# Side-chain replacements in a nanobody against a nuclear transport factor 2 family protein

The target, a nuclear transport factor 2 family protein from Bacteroidota (possibly a single domain): METQVKNQEVESFNEYTAIAEALQPYLDAARTGNGSGMRSVWFDHAHIVGSLDGNFINVDAQAFANFIDEVGGSPNVQARIVSIDYAGRAASARVEFLDWGGVRYTDFFVLYKQDGQWKISGKVYDSHDRN

The starting nanobody, numbered sequentially like the target: EVQLVESGGGLVRAGGSLRLSCAASLRSSSGYILLAGWFRQDPGKEREFVAAIFLEDGTTSYPDSVKGRFTISKDNARNAVYLQMNNLKPEDTAVYYCAVLLASYTGSSVQYYWGQGTQVTVSS

In silico complex, binder last:
Amino acid sequence: METQVKNQEVESFNEYTAIAEALQPYLDAARTGNGSGMRSVWFDHAHIVGSLDGNFINVDAQAFANFIDEVGGSPNVQARIVSIDYAGRAASARVEFLDWGGVRYTDFFVLYKQDGQWKISGKVYDSHDRN
Amino acid sequence: EVQLVESGGGLVRAGGSLRLSCAASLRSSSGYILLAGWFRQDPGKEREFVAAIFLEDGTTSYPDSVKGRFTISKDNARNAVYLQMNNLKPEDTAVYYCAVLLASYTGSSVQYYWGQGTQVTVSS
């Protein structure tokens, strides 16, 4: 047996915690503008699709990290993890942002647990009223 | 950071019911409770997950051992979480702990906080 499946049904609270912890470097990068510092929480193949100011955004995780480094942080941003759902090694999460560069976002993440570590495989988002 | 106050434990006969309460007080406006839950532990045994609830959307989770008998709920106005325990069995005897996962709006970290525990004893 190459990989042991953890008993996650009994330890649901711990898995929710691990997924929330995996998201923290991304949430920090919104505040600090440290895109390169959050890069490792994404898979190499990870991709971001969404919209901002009527523009369709379709970039890989490295391009997104570079963009965050370039535009800088939003010191007053607030992020709220609204929900986390998981089954085995697969998960999703929804995060609401206020005042990220003056914009409100809704982010949907998908994550996978590889070698005991949750990492982001993709993000789909939309932007809303400026705030 | 967070103060947790549990109440509602006691002695009950098998088949009976109890309702546990956990009141949470946050010291800072920069944090929020993402997840709240209940755990239980007998002396000399590992702590067992009992119930969890997401405070934002009310989604709940239970292990098979209590599903259908226990219900977790929240009261956002009181910043409180409850565990309704019905059809209690002697095997439910344990110290019950409230726990919360505190997150930050600024995204710096998540942290567990635990209550002191309340004893539940189910007699035959």

Nothing here is measured: every structure and every effect on binding comes from computation.

## Y112F

Honestly, the Y112F mutant looks like a wash in the prediction. In CDR3, the binder's Tyr112 rests against target Phe13 and Thr17 and hydrogen-bonds to Asn14 and Thr17. Phenylalanine lacks the hydroxyl and keeps only the Phe13 contact, so those bonds seem dispensable here. The starting design remains the baseline, the best so far, on which the next step builds.

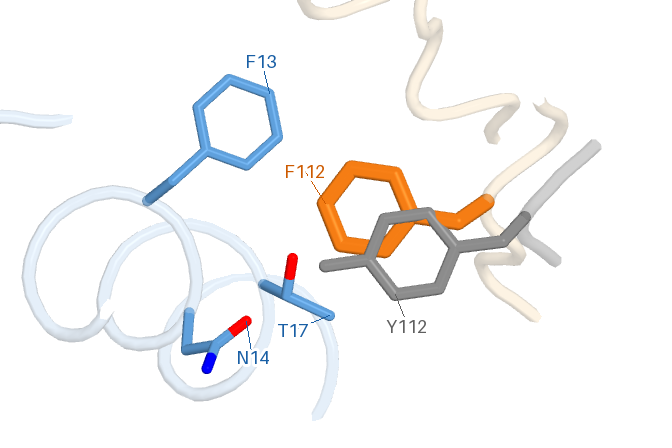
Y112F beside target Phe13, Asn14 and Thr17, with the old side chain gray, the new one orange and target residues blue. Throughout, dashed lines are the polar contacts of just the one model drawn; the description keeps to bonds found in a majority of the models.

## E56D and Y112P

With E56D and Y112P, this binder is predicted to grip the target better. In CDR2, the shorter Asp56 preserves glutamate's salt bridge to target Arg80 and its contact with Val82. Pro112 gives up tyrosine's contacts, while binder Val110 gains target Ala20. The contacts do not explain the gain, and neither replacement can claim it alone. Both enter the baseline.

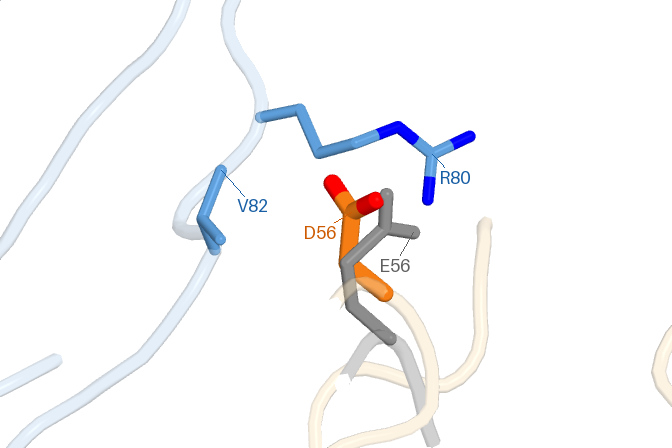
E56D beside target Arg80 and Val82.

## D57V

D57V on the target: a large predicted improvement. This CDR2 position lies against target Val82 before and after, and binder Ala52 now gains target Phe13 as Ala99 loses it. A carboxylate is costly to strip of water, so valine probably makes a better neighbor for the nonpolar Val82. Val57 joins the baseline.

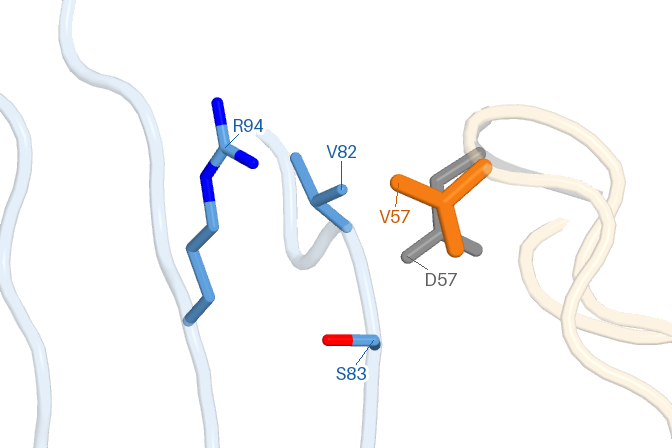
D57V with target Val82, Ser83 and Arg94.

## Y32M and V110F

Judged against the baseline, the Y32M/V110F variant's predicted hold on the target is much looser. The binder's Tyr32, in CDR1, lies against target Arg80 and hydrogen-bonds to the Ile81 backbone; methionine only grazes Ala79 and Arg80. In CDR3, Phe110 extends valine's contacts with target Ala20 and Gln24 to Glu21, Leu27 and Ile81, and the binder shifts position. Either the lost tyrosine or the added bulk could be responsible. Neither replacement is kept.

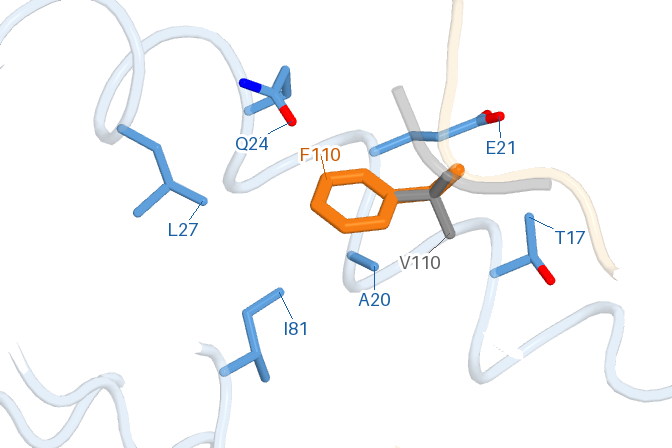
V110F among target Ala20, Glu21, Gln24, Leu27 and Ile81.

## L35W and D56W

In this binder, L35W with D56W sharply reduces predicted binding. Trp35, in CDR1, meets target Phe13 and Tyr16 just as leucine does. Trp56 touches target Arg80 and Val82 but cannot form aspartate's salt bridge. Losing that charge pair is a plausible cost, as is accommodating two large rings. The baseline stands.

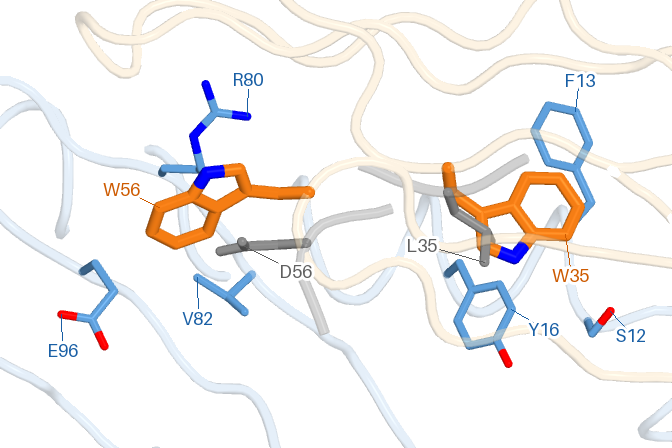
L35W and D56W with target Phe13, Tyr16, Arg80 and Val82.

## F54W and S109Y

Honestly, the F54W/S109Y mutant looks like a step backward in the model. In CDR2, Trp54 touches the same target residues as phenylalanine: Tyr16, Ser83 and Ile84. In CDR3, Tyr109 only brushes target Gln24, as serine does. The added bulk finds no new partners, though the contacts give no clear cause for the decline. Both are dropped.

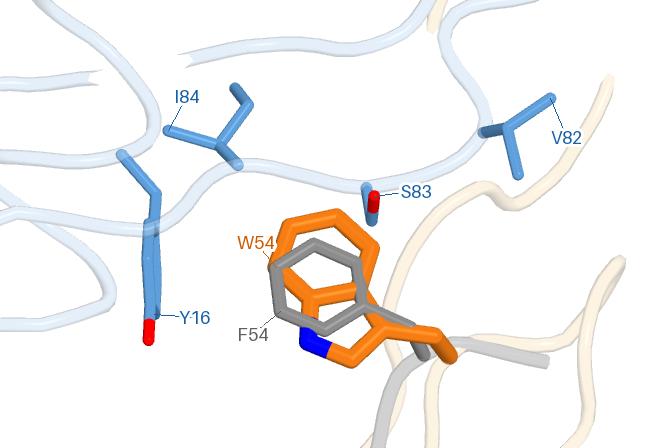
F54W beside target Tyr16, Ser83 and Ile84.

## T106R and S108R

With T106R and S108R, this binder is expected to grip the target worse. Position 106, in CDR3, keeps its backbone hydrogen bond to target Arg31, and the new arginine also leans against that residue. Arg108 loses serine's backbone hydrogen bond to target Asp28 and brings its positive charge close to Arg31. Repulsion is a reasonable suspect, and the pair is set aside.

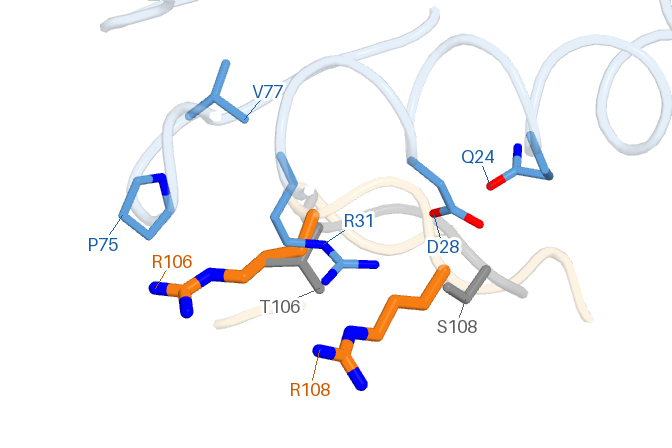
T106R and S108R near target Asp28 and Arg31.

## Y32H and G107D

Y32H plus G107D on the target: a severe predicted impairment. His32 retains tyrosine's contact with target Arg80 and its bond to the Ile81 backbone. In CDR3, Gly107 skims target Gln24 and Asp28, whereas Asp107 makes no lasting contact. Nearby, binder Tyr105 loses its backbone bond to target Ala79 and its packing against Arg80. Aspartate may disturb a loop that relies on glycine's flexibility, but histidine could also contribute. The baseline is unchanged.

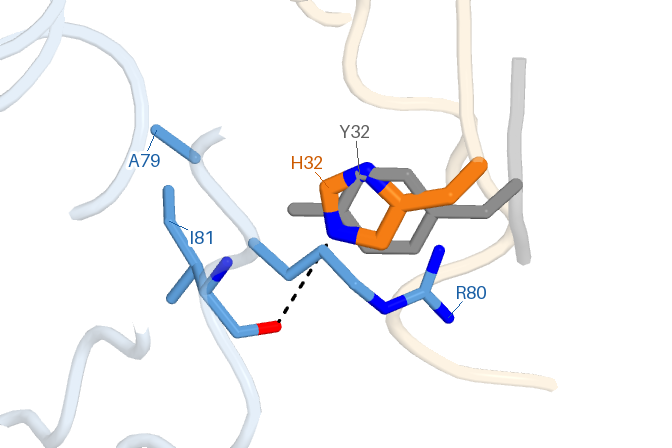
Y32H beside target Ala79, Arg80 and Ile81.

## A36E and L101A

Judged against the baseline, the A36E/L101A variant's computed hold is far looser. In CDR1, the binder's Ala36 lightly touches target Phe13, and glutamate loses even that. In CDR3, Leu101 covers target Tyr16 and Thr17, while alanine touches Phe13 instead. Removing nonpolar bulk and adding a charge near this aromatic patch could each hurt. Neither goes forward.

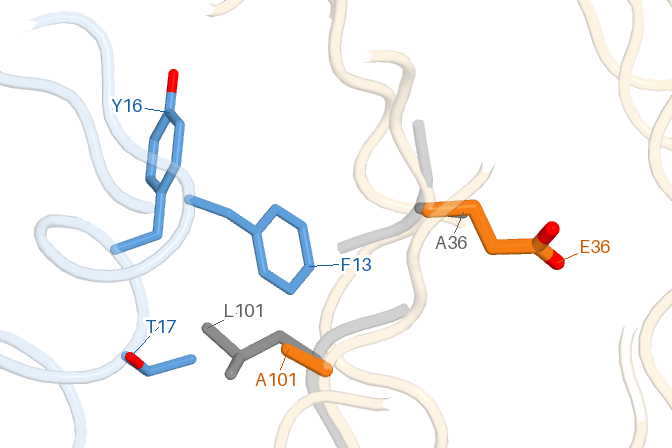
L101A and A36E near target Phe13, Tyr16 and Thr17.

## S30N and P112R

In this binder, S30N with P112R reduces predicted binding. Position 30, in CDR1, makes no stable target contact as serine or asparagine. Arg112, unlike proline, reaches target Phe13 and hydrogen-bonds to Asn14. These added contacts do not account for a decline, and the baseline stays as it is.

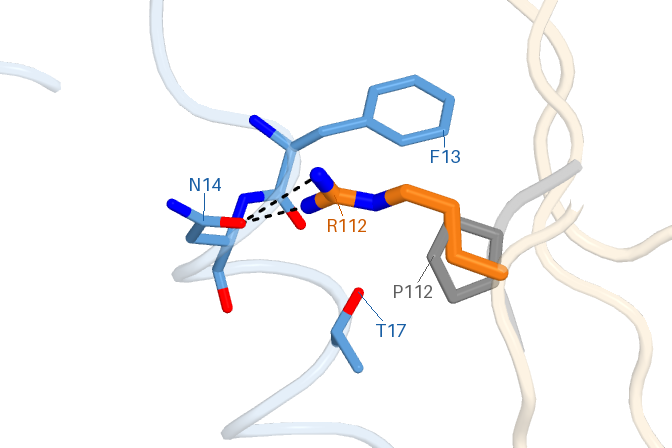
P112R beside target Phe13, Asn14 and Thr17.

## F54L and P112R

Honestly, the F54L/P112R mutant looks like an improvement in the prediction. Leu54 keeps phenylalanine's contacts with target Tyr16 and Ile84 but releases Ser83, which binder Val57 picks up. Arg112 again meets target Phe13 and Asn14, and binder Ser61 gains a hydrogen bond to target Ser12.

Since the same arginine features in the previous step's decline, its partner replacement matters: Leu54 may help, Asn30 may hurt, or both. Leu54 and Arg112 enter the baseline together.

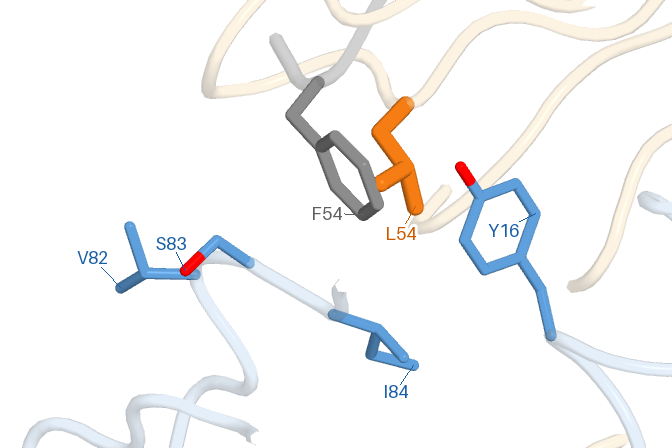
F54L beside target Tyr16, Ser83 and Ile84.

## V100I and L101F

With V100I and L101F, this binder is predicted to grip the target far worse. In CDR3, isoleucine at 100 grazes target Phe13 just as valine does. Phe101 spreads from leucine's contact with target Thr17 to Ala20 and Glu21, while binder Ser109 loses its backbone bond to target Gln24. The larger side chains may be nudging the loop out of place. Both are discarded.

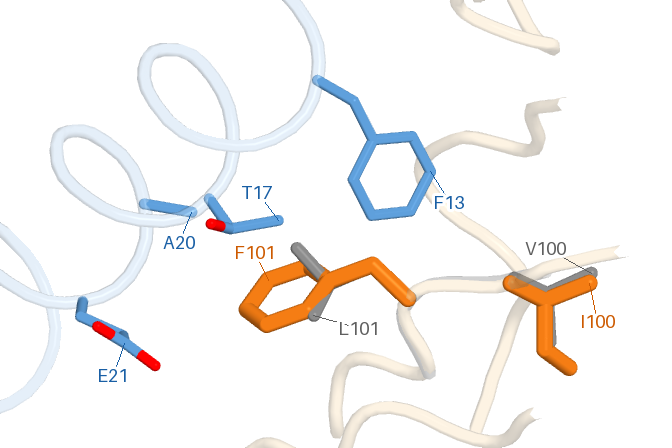
V100I and L101F with target Phe13, Thr17, Ala20 and Glu21.

## L54Y

L54Y on the target: a large predicted impairment. Tyrosine keeps leucine's contacts with target Tyr16 and Ile84, adds Ser83 and hydrogen-bonds to the Ile84 backbone. Elsewhere, however, the binder's Phe49 loses target Phe13, Val57 loses Ser83 and Ser61 loses its bond to Ser12. The longer side chain seems to make its new bond at its neighbors' expense. Leu54 stays.

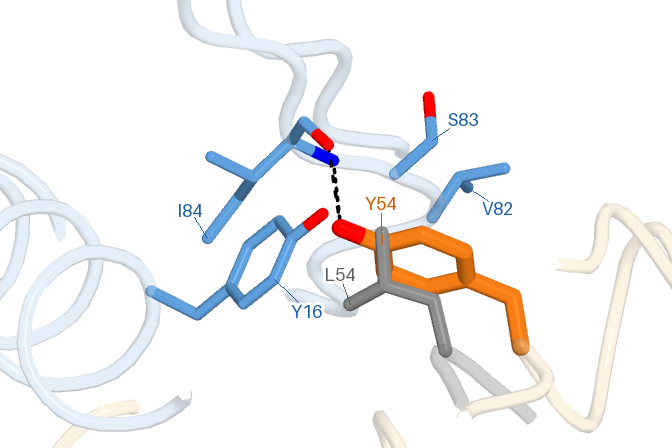
L54Y beside target Tyr16, Ser83 and Ile84.

## L54Y and G107E

Judged against the baseline, the L54Y/G107E variant's modelled hold is much looser. Tyr54 again bonds to the target's Ile84 backbone but now leaves Tyr16. The binder moves, and the same neighboring contacts disappear. Glu107 only skims target Gln24 and Asp28, much like glycine. Because L54Y alone is already costly, this step says little about glutamate. Neither is adopted.

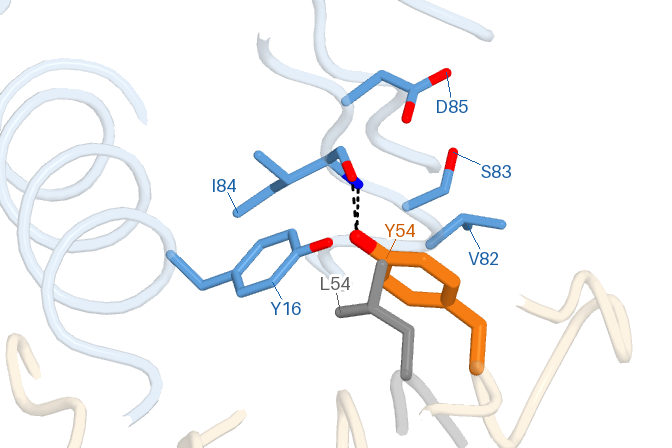
L54Y with target Tyr16, Ser83, Ile84 and Asp85.

## Y32L

In this binder, Y32L greatly reduces predicted binding. The model cannot place the variant reliably, so its contacts are unknown. Leucine has neither a flat ring to lay against target Arg80 nor a polar side-chain group to offer the Ile81 backbone, which suggests that the binder's Tyr32 is an anchor. Tyrosine remains.

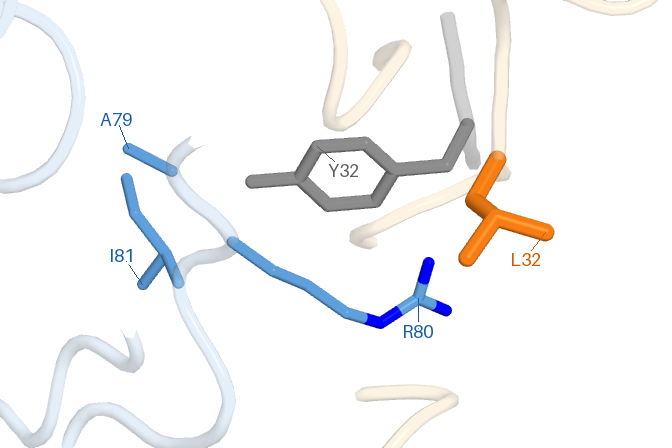
Y32L, laid onto the baseline's pose, beside target Ala79, Arg80 and Ile81.

## R112I

Honestly, the R112I mutant looks like a long step backward in the model. Again, no trustworthy binding arrangement emerges. Isoleucine cannot reproduce arginine's hydrogen bond to target Asn14, but Phe112 and Pro112 manage without it in earlier designs. Isoleucine's branched shape, or the changed surroundings, may therefore matter; the cause is unresolved. Arg112 is retained.

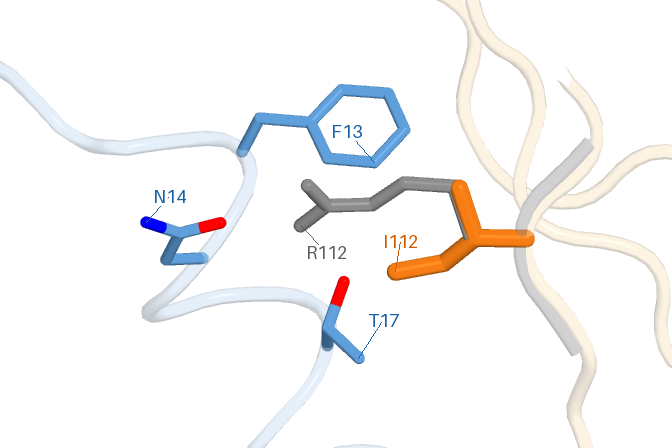
R112I, laid onto the baseline's pose, beside target Phe13, Asn14 and Thr17.

## L35V and G37L

With L35V and G37L, this binder is expected to grip the target much worse. In CDR1, the shorter Val35 keeps target Tyr16 but loses Phe13. Leu37 presses against Phe13, which glycine only brushes, while binder Phe49 and Ala52 both lose touch with that ring. Moving bulk from one position to the other appears to disrupt the pocket around it. The baseline holds.

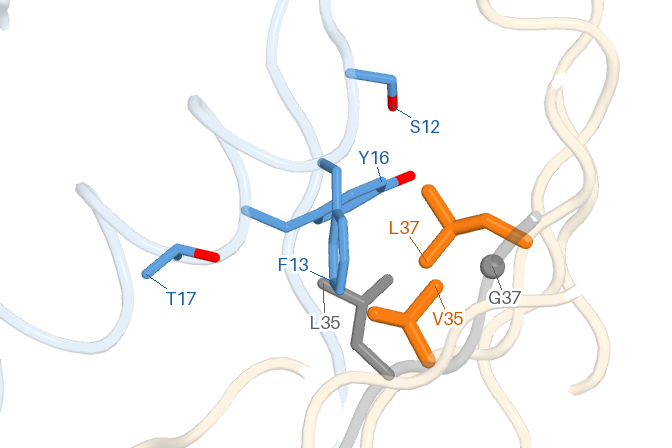
L35V and G37L around target Phe13 and Tyr16.

## L35W and R112L

L35W plus R112L on the target: a severe predicted impairment. Trp35 keeps target Tyr16 and hydrogen-bonds to Thr17 but loses Phe13. Leu112 keeps neither of arginine's contacts, with target Phe13 and Asn14, and the binder settles differently. Weaker enclosure of Phe13 may be the cost, though the two effects cannot be separated. Neither is kept.

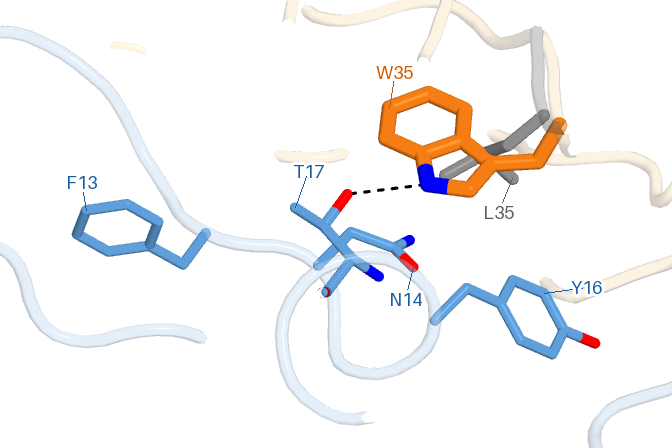
L35W with target Phe13, Asn14, Tyr16 and Thr17.

## The resulting design

The best design carries F54L, E56D, D57V and Y112R, the last by way of proline. It has a confidently modelled interface and is predicted to bind far better than the start.

Its sequence: EVQLVESGGGLVRAGGSLRLSCAASLRSSSGYILLAGWFRQDPGKEREFVAAILLDVGTTSYPDSVKGRFTISKDNARNAVYLQMNNLKPEDTAVYYCAVLLASYTGSSVQRYWGQGTQVTVSS

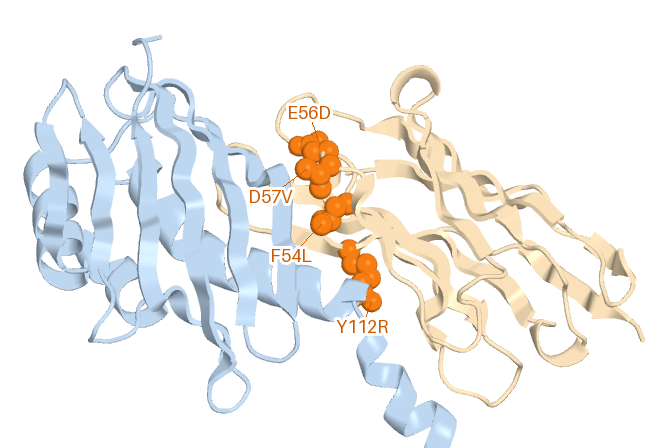
The final complex, with the target pale blue, the binder pale orange and side chains that differ from the start as orange spheres.

## What this target wants from a binder

On the target's helical surface, the predictions favor a close nonpolar fit around Phe13, supplied by binder Leu35, Phe39, Phe49, Ala52 and Ala99, with small residues at 36 and 37. Medium-sized aliphatic side chains suit the surroundings: binder Leu54 against target Tyr16 and Ile84, Leu101 against Thr17, and Val110 against Glu21 and Gln24. Binder Arg112 adds contacts with target Phe13 and Asn14, although what that position tolerates seems to depend on the rest of the design.

Along the target's strand from Gln78 to Ile84, the predictions favor tyrosines at binder positions 32 and 105, which lie against Arg80 and hydrogen-bond to the strand's backbone. They also favor an acidic residue at 56 to pair with target Arg80, and valine over aspartate at 57 beside Val82.

The clearest things to avoid, each predicted to be costly alone, are leucine at 32, tyrosine at 54 and isoleucine in place of Arg112. Paired replacements more tentatively warn against positive charge near target Arg31, acidic residues in place of binder Gly107, and large rings at 35, 54, 56, 101 or 110. In these predictions, a new contact often fails to make up for the ones it displaces.